Our target is HMPREF9709_00868, a protein of the UPF0102 family from Tissierellia, and the sequence shown may be just one domain of it.

Target sequence: MSNETKVTGRLGEEIASKFLKKHGYTILERNFTTNFAEADIIALYDDTIVIVEVKTRKNFEYTSASQSVNNIKQVKLKNLGLYYIDKWRLYDYNLRFDIIECYWQIKKINHIINAF

The binder is a nanobody. Both chains are numbered sequentially, so its positions follow no antibody numbering scheme.

Starting nanobody: QVQLVESGGGLVQAGGSLRLSCAASGRTISVYPVGWFRQAPGKEREFVAAITNFGGSTYYADSVKGRFTISRDNAKNTVYLQMNSLKPEDTAVYYCAAGLDDDGDLRDPNLYDYWGQGTQVTVSS

Predicted complex (target, then binder):
Amino acid sequence: MSNETKVTGRLGEEIASKFLKKHGYTILERNFTTNFAEADIIALYDDTIVIVEVKTRKNFEYTSASQSVNNIKQVKLKNLGLYYIDKWRLYDYNLRFDIIECYWQIKKINHIINAF
Amino acid sequence: QVQLVESGGGLVQAGGSLRLSCAASGRTISVYPVGWFRQAPGKEREFVAAITNFGGSTYYADSVKGRFTISRDNAKNTVYLQMNSLKPEDTAVYYCAAGLDDDGDLRDPNLYDYWGQGTQVTVSS
């Protein structure tokens, strides 16, 4: 077993959160749950509320971000985003959906803006 | 592009009460932590109170604990400072400020990017 630090799904969200903060995002929520969906991270960037799905992957062999979040989950996350906007009356903010891929074997982060 | 305007200041006798308002325009500020600071003539600006984004937690300077209450009304895009049992030492210009996130030290004025112009509070003995 390698002695290198592995990034697990448990830790992937911590890494993604630190990455977003380093790049000028404010973290509003972690693991925000409704009765119909859960968002891994909700972040703020300027005038945009960003719903972030975090994926932990071993290596680059996975390809498309859209393939990693199926259409049913995309709809659920879009509805969760609208729910969040309504809850806090954030109608003057844009809504955006991103994916952050954490590749733990190679210690790489890929941030896919406007993923769906 | 947040603009903050304080109001509610004025002259009041010791022991009296005032409620300050910090009204925001240009953008909804429920996503921002908000702080109140004050500055008396010839003194450094000092922290008074802060409230986290969405209103989850509040913080107070020791000198105002039990007398001042910070709150927010996200529907009105406004933050309030209720000041009770006022003392002559509370005399100052009061400023509201809004920051970027709430995981820093909210007592630190450098966390705040947007500042109001201030409202004068004068407490007579």
């Amino acid at each position: 077993m390698s002695n290198e630090t592995k990034v697990t799904g448990r830790l992937g969200e911590e890494i993604a959160s630190k990455f977003l903060k380093k790049h000028g995002y404010t973290i509003l929520e972690r693991n925000f749950t409704t009765n119909f969906a859960e968002a891994d991270i909700i972040a703020l960037y300027d005038d945009t509320i960003v719903i972030v799905e975090v994926k932990t992957r071993k290596n680059f062999e996975y390809t498309s971000a859209s393939q990693s979040v199926n259409n049913i989950k995309q709809v659920k996350l879009k509805n969760l985003g609208l729910y969040y906007i309504d809850k806090w009356r954030l109608y003057d903010y844009n809504l955006r959906f991103d994916i952050i891929e954490c590749y733990w074997q190679i210690k790489k982060i890929n941030h896919i803006i406007n993923a769906f | 592009q947040v603009q903050l305007v304080e109001s509610g200041g004025g002259l009041v006798q010791a022991g009296g009460s005032l409620r300050l308002s910090c009204a925001a325009s240009g953008r909804t500020i429920s996503v921002y932590p908000v702080g109140w600071f004050r500055q008396a003539p010839g003194k450094e600006r000092e922290f008074v109170a802060a409230i986290t984004n969405f209103g989850g937690s509040t913080y107070y300077a020791d000198s105002v604990k039990g007398r001042f209450t910070i709150s927010r009304d996200n529907a009105k895009n406004t933050v309030y400072l209720q000041m009770n049992s006022l003392k002559p030492e509370d005399t100052a210009v009061y400023y509201c400020a809004a920051g970027l996130d709430d995981d820093g030290d909210l007592r630190d004025p450098n966390l705040y990017d947007y500042w109001g112009q201030g409202t004068q509070v004068t407490v007579s003995s």

The site on the target takes in strand residues T26, I27, L28, E29, L44 and I49, helix residues K21, Y84 and W88, and loop residues D46, D47, R89, L90, D92 and Y93. Every structure and binding outcome here comes from computer prediction, and none is measured.

At the start, the binder's CDR1 forms a salt bridge from R27 to target D46, hydrogen bonds from T28 to D92 and Y93, and another from S30 to the backbone of W88. Its V31 sits among target L28, L44, L90 and Y93. In CDR2, F54 lies against target L28, Y84 and W88, while CDR3 reaches T26 and K21. Each candidate is made from the best design so far, the incumbent, and compared with it. Mutations always refer to the binder.

We begin with N53R in CDR2 and D101N in CDR3, and the candidate ranks higher. N53 only grazes target L28, whereas the longer arginine rests against it. N101 gives up the aspartate's contact with target T26, and binder F54 loses L28 and Y84. Better coverage from position 53 or the removal of a negative charge could be responsible, but we cannot separate them. Both mutations enter the incumbent.

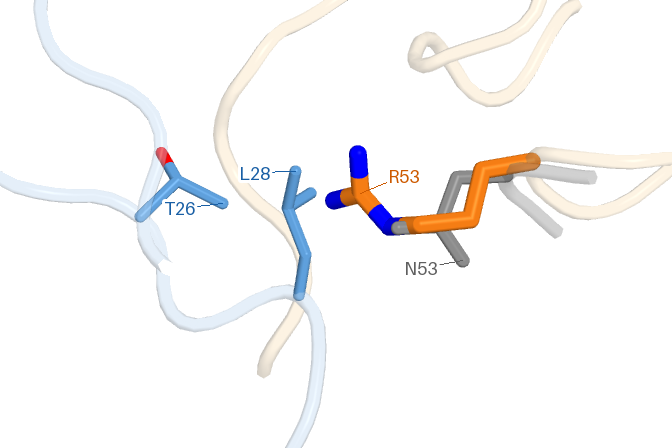
N53R beside target T26 and L28, with the old side chain gray, the new one orange and target residues blue. Only one of the repeated predictions is pictured each time, with dashes for its possible hydrogen bonds; a bond that most other predictions lack is treated as absent in the text.

Next come F54Y in CDR2, with L100P and D113S in CDR3. The modelled interface improves. F54 leans on target W88, and tyrosine keeps that contact while also meeting Y84 and hydrogen bonding to it. Proline, which has no amide hydrogen, loses the backbone hydrogen bond from L100 to target T26. Position 113 has no lasting contact either way, and binder Y32 now settles against target L44. The new hydroxyl is a plausible contributor, though it is not tested alone. All three mutations are carried forward.

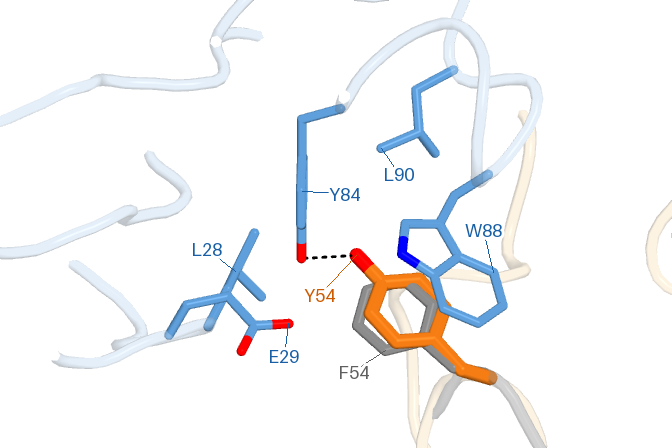
F54Y with target L28, E29, Y84, W88 and L90.

With R53L, Y54F and D102N, the predicted effect is negative. Leucine only brushes target L28, where arginine lies firmly against it. Phenylalanine still meets target Y84 and W88 but cannot make the hydrogen bond. N102 gains contact with target T26, and binder T28 with L90, apparently without making up the loss. The incumbent stays.

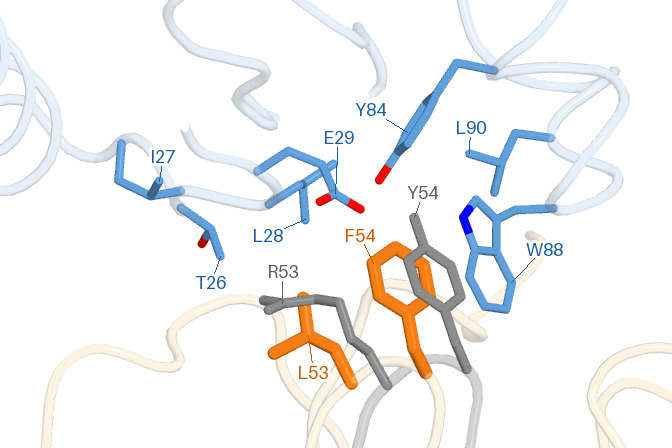
Y54F and R53L amid target T26 to E29, Y84, W88 and L90.

The candidate with R27K, R53S and N101Q ranks far lower. It cannot be placed reliably on the target, so we can reason only from the old contacts. Binder R27 pairs with target D46 and lies along D47 and Y93, and lysine keeps its charge but lacks the flat guanidinium group. Serine is probably too short to cover target L28 as R53 does, while N101 has only a faint contact to lose.

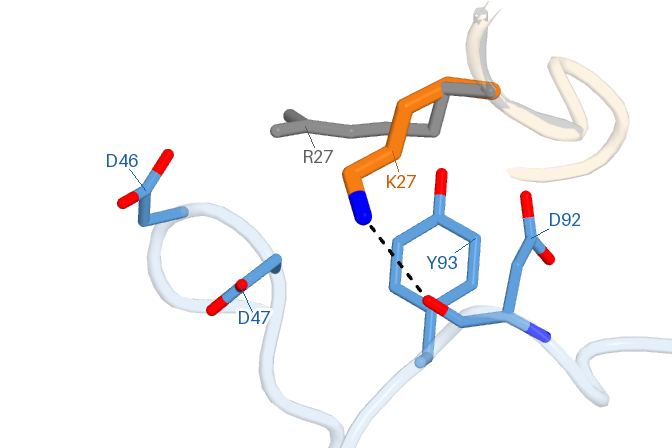
R27K near target D46, D47, D92 and Y93.

Now take T28S, S30N and Y32A, all in CDR1. The modelled interface deteriorates sharply. S28 keeps the backbone hydrogen bonds to target D92 and Y93 but loses threonine's additional bond to D92. N30 still bonds to the backbone of target W88. Alanine no longer reaches target L44, and binder V31 loses Y93. Together these losses suggest a loop that is less well seated.

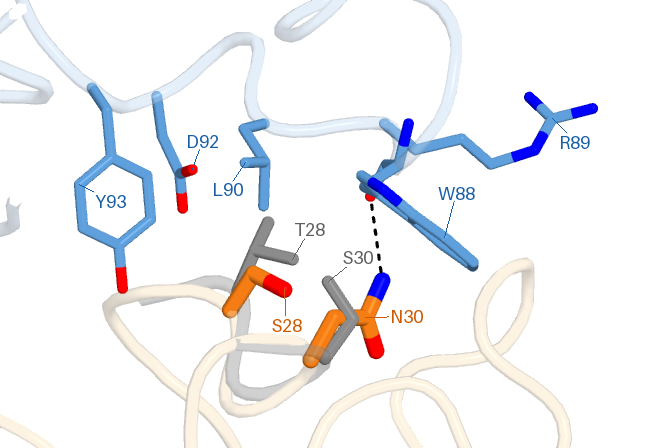
T28S and S30N beside target W88, R89, L90, D92 and Y93.

V31N, on its own, is expected to give a much weaker binder. Valine nestles among target L28, L44, L90 and Y93, and with asparagine no dependable binding geometry emerges. The likely reason is that a polar amide gives up its water on entering this hydrophobic patch and finds few hydrogen bond partners in return.

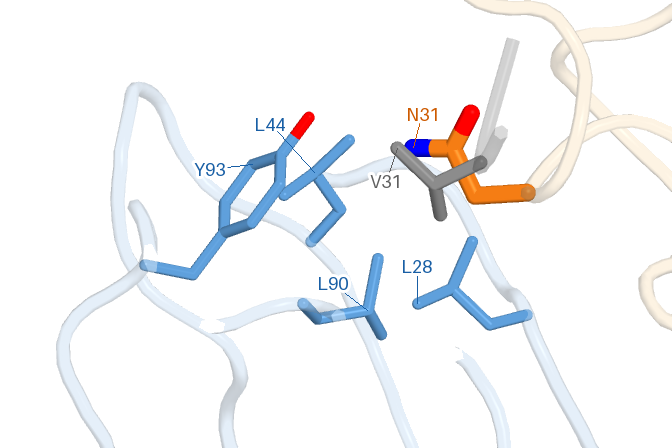
V31N among target L28, L44, L90 and Y93.

For S30R, R53Y and Y54E, the predicted effect is strongly negative, and the nanobody's placement becomes uncertain. Arginine replaces a small serine bonded to the backbone of target W88, and tyrosine replaces the flexible arginine on L28. Glutamate removes the ring that meets target Y84 and W88 and could bring a negative charge near E29. Any of these might be the cause.

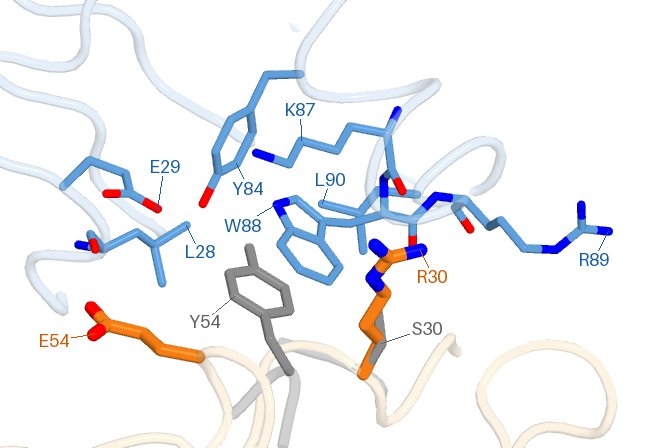
Y54E and S30R, laid onto the earlier design's pose, with target L28, E29, Y84 and K87 to L90.

Moving to CDR3, P100N with D102N ranks lower. Position 100 only skims target T26 and L44 with either side chain, and position 102 trades faint contacts with T26 and I27 for faint ones with K21, Y25 and T26. Further away, binder R27 loses its contact with target D47. The local contacts explain little, though losing proline's stiffness or aspartate's charge could matter.

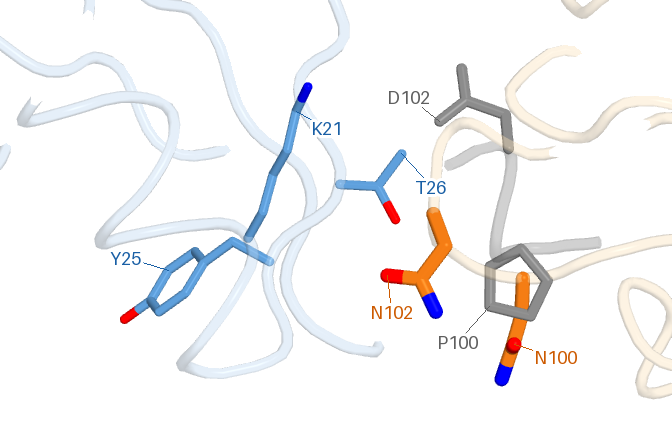
D102N and P100N near target K21, Y25 and T26, with the old binder laid onto the new pose.

Combining Y32I, R53F and Y54F makes the modelled interface deteriorate severely, leaving no trustworthy arrangement to inspect. The mutations replace the side chains that meet target L44 and L28, and remove the hydroxyl that bonds to Y84. All the replacements are hydrophobic, so greasiness alone does not seem to satisfy this surface.

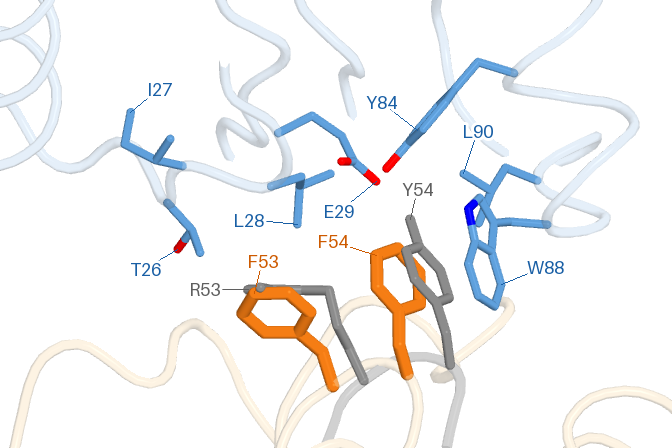
Y54F and R53F with target T26 to E29, Y84, W88 and L90.

A candidate carrying D102N and D103E is expected to be a weaker binder. Glutamate preserves both the salt bridge and the close contact that D103 makes with target K21, while N102 loses a marginal touch on T26 and I27. Those contacts hardly explain the drop. Each candidate with D102N has ranked lower, but always with other mutations alongside.

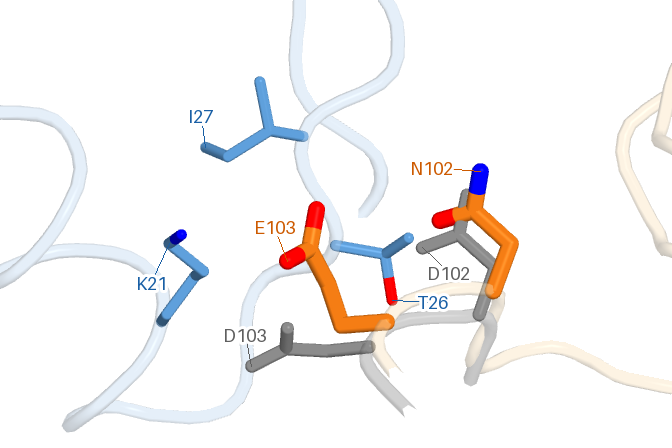
D103E and D102N beside target K21, T26 and I27.

Putting together R27K, Y32T and D103E gives a candidate that ranks far lower, with its position on the target unresolved. Threonine removes the ring that meets target L44, and lysine again replaces the arginine at D46. Since E103 can keep the bridge to target K21, suspicion falls more on CDR1, although that is an inference.

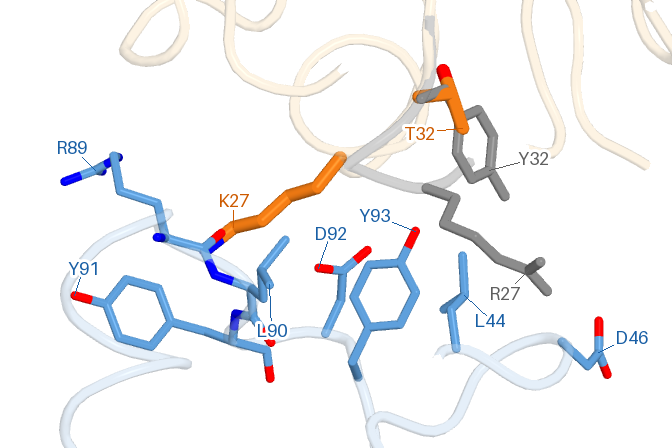
R27K and Y32T, laid onto the earlier design's pose, with target L44, D46 and R89 to Y93.

The single mutation S30W has a strongly negative predicted effect. Serine hydrogen bonds to the backbone of target W88, and the tryptophan variant finds no convincing fit. A large ring probably cannot be accommodated so close to the target's main chain, which would also be consistent with the earlier candidate carrying arginine here.

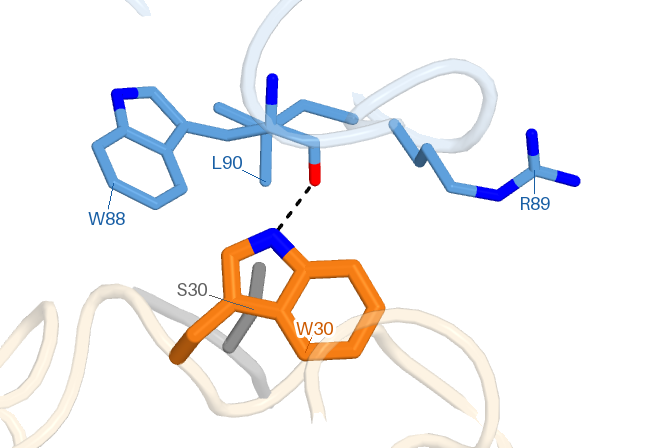
S30W next to target W88, R89 and L90.

With R27H alone, we expect a much weaker binder, and the complex is too uncertain to read. Histidine is shorter than arginine and mostly neutral, so it is unlikely to keep the salt bridge to target D46 or stretch along D47 and Y93. Both lysine candidates also ranked far lower, which suggests that shape may count as well as charge.

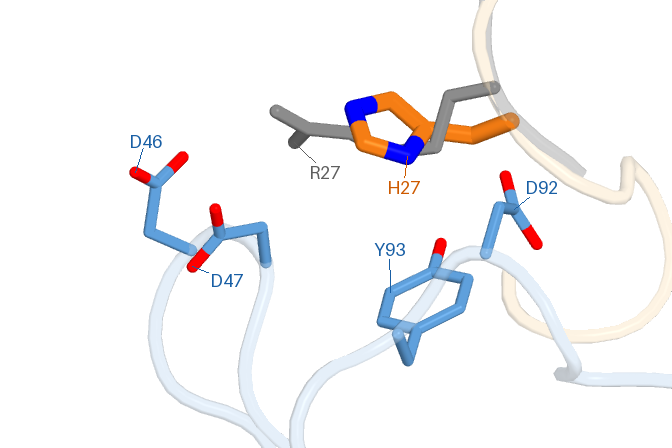
R27H, laid onto the earlier design's pose, with target D46, D47, D92 and Y93.

R53I, Y54W and N101H together rank far lower, again without a reliable placement. Branched isoleucine may not reach across target L28 as arginine does. Tryptophan is still aromatic, but it is bulkier and lacks the hydroxyl that bonds to target Y84. N101 scarcely meets target T26, and we cannot apportion the loss among the three.

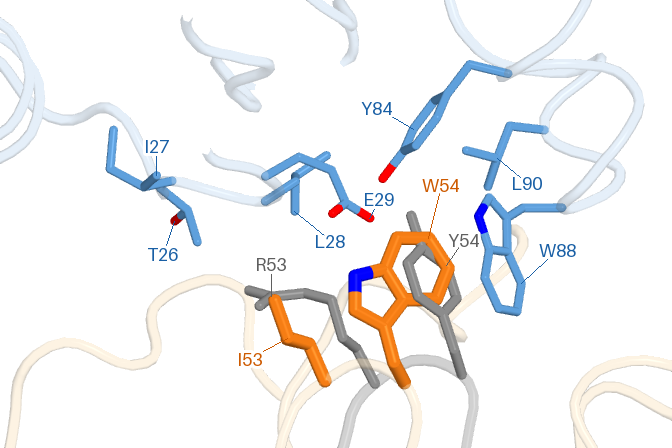
Y54W and R53I amid target T26 to E29, Y84, W88 and L90.

S30T leaves the ranking essentially unchanged. Threonine rests against target W88 in place of serine's hydrogen bond to that residue's backbone, and binder Y54 no longer lies against target Y84. The position seems to have room for an extra methyl group without profiting from it, and the incumbent keeps serine.

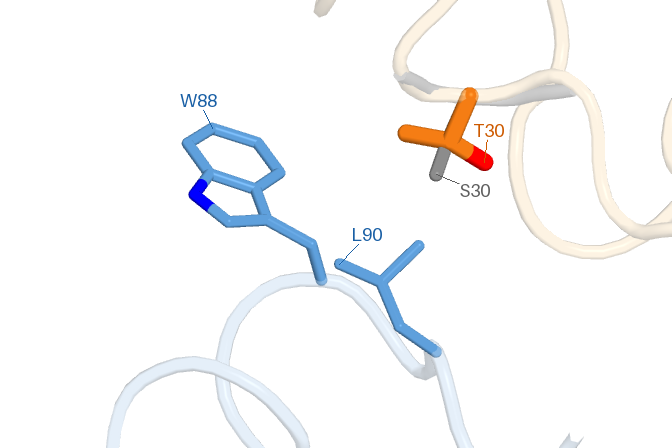
S30T beside target W88 and L90.

With V31I, the modelled interface improves. Isoleucine meets the same target residues as valine, L28, L44, L90 and Y93, and its extra carbon probably fills the patch more completely. Around it, binder T28 gains contact with target L90 and a hydrogen bond to the backbone of R89, and binder Y54 gains one to target E29. Binder Y32 slips away from L44. This candidate becomes the incumbent.

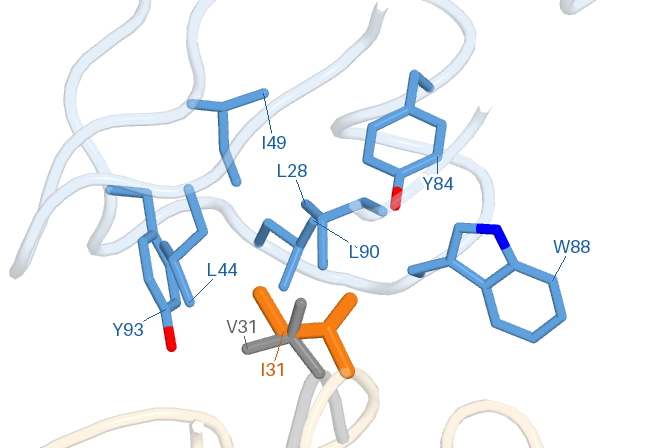
V31I among target L28, L44, I49, Y84, W88, L90 and Y93.

For Y32R with R53N, the predicted effect is strongly negative, and no credible docking remains. Y32 now only brushes target L44 and Y93, but arginine there could put a charge beside the hydrophobic patch. Position 53 returns to the asparagine that scarcely reached target L28 at the start. Either change could be responsible.

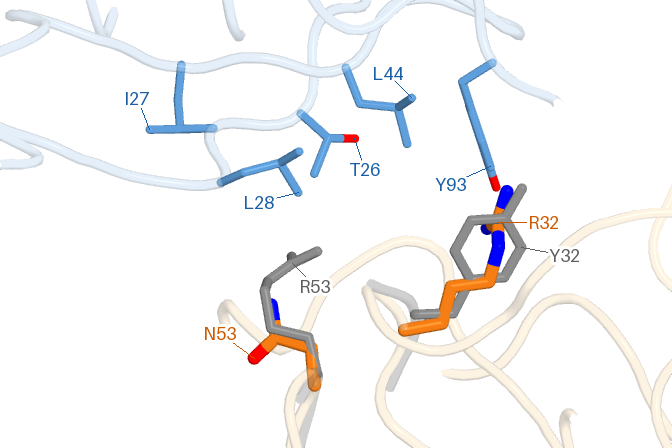
R53N and Y32R with target T26, I27, L28, L44 and Y93.

The best design overall is therefore the V31I candidate, which also carries N53R, F54Y, L100P, D101N and D113S. It ranks far above the starting nanobody, and its interface is predicted with confidence.

Final nanobody: QVQLVESGGGLVQAGGSLRLSCAASGRTISIYPVGWFRQAPGKEREFVAAITRYGGSTYYADSVKGRFTISRDNAKNTVYLQMNSLKPEDTAVYYCAAGPNDDGDLRDPNLYSYWGQGTQVTVSS

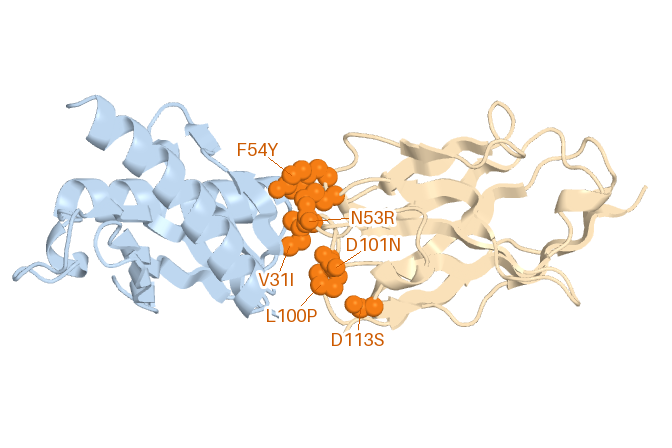
The final complex, with the target pale blue, the binder pale orange and side chains that differ from the start as orange spheres.

So what does this target want? The predictions favor an interface carried by CDR1, with a branched hydrophobic side chain at binder position 31, isoleucine over valine, against target L28, L44, L90 and Y93. They favor arginine at 27 to pair with target D46, and a small serine or threonine at 30 beside W88. With less certainty, because these were only changed in combinations, they favor threonine at 28 for hydrogen bonds to the target's R89 to Y93 loop, tyrosine at 32, arginine at 53 over target L28, and tyrosine at 54 to lie against W88 and bond to E29 and Y84. CDR3 makes lighter contact, with binder D103 resting on target K21.

The clearest things the predictions advise against are a polar amide at binder position 31, a bulky side chain at 30 and giving up the arginine at 27.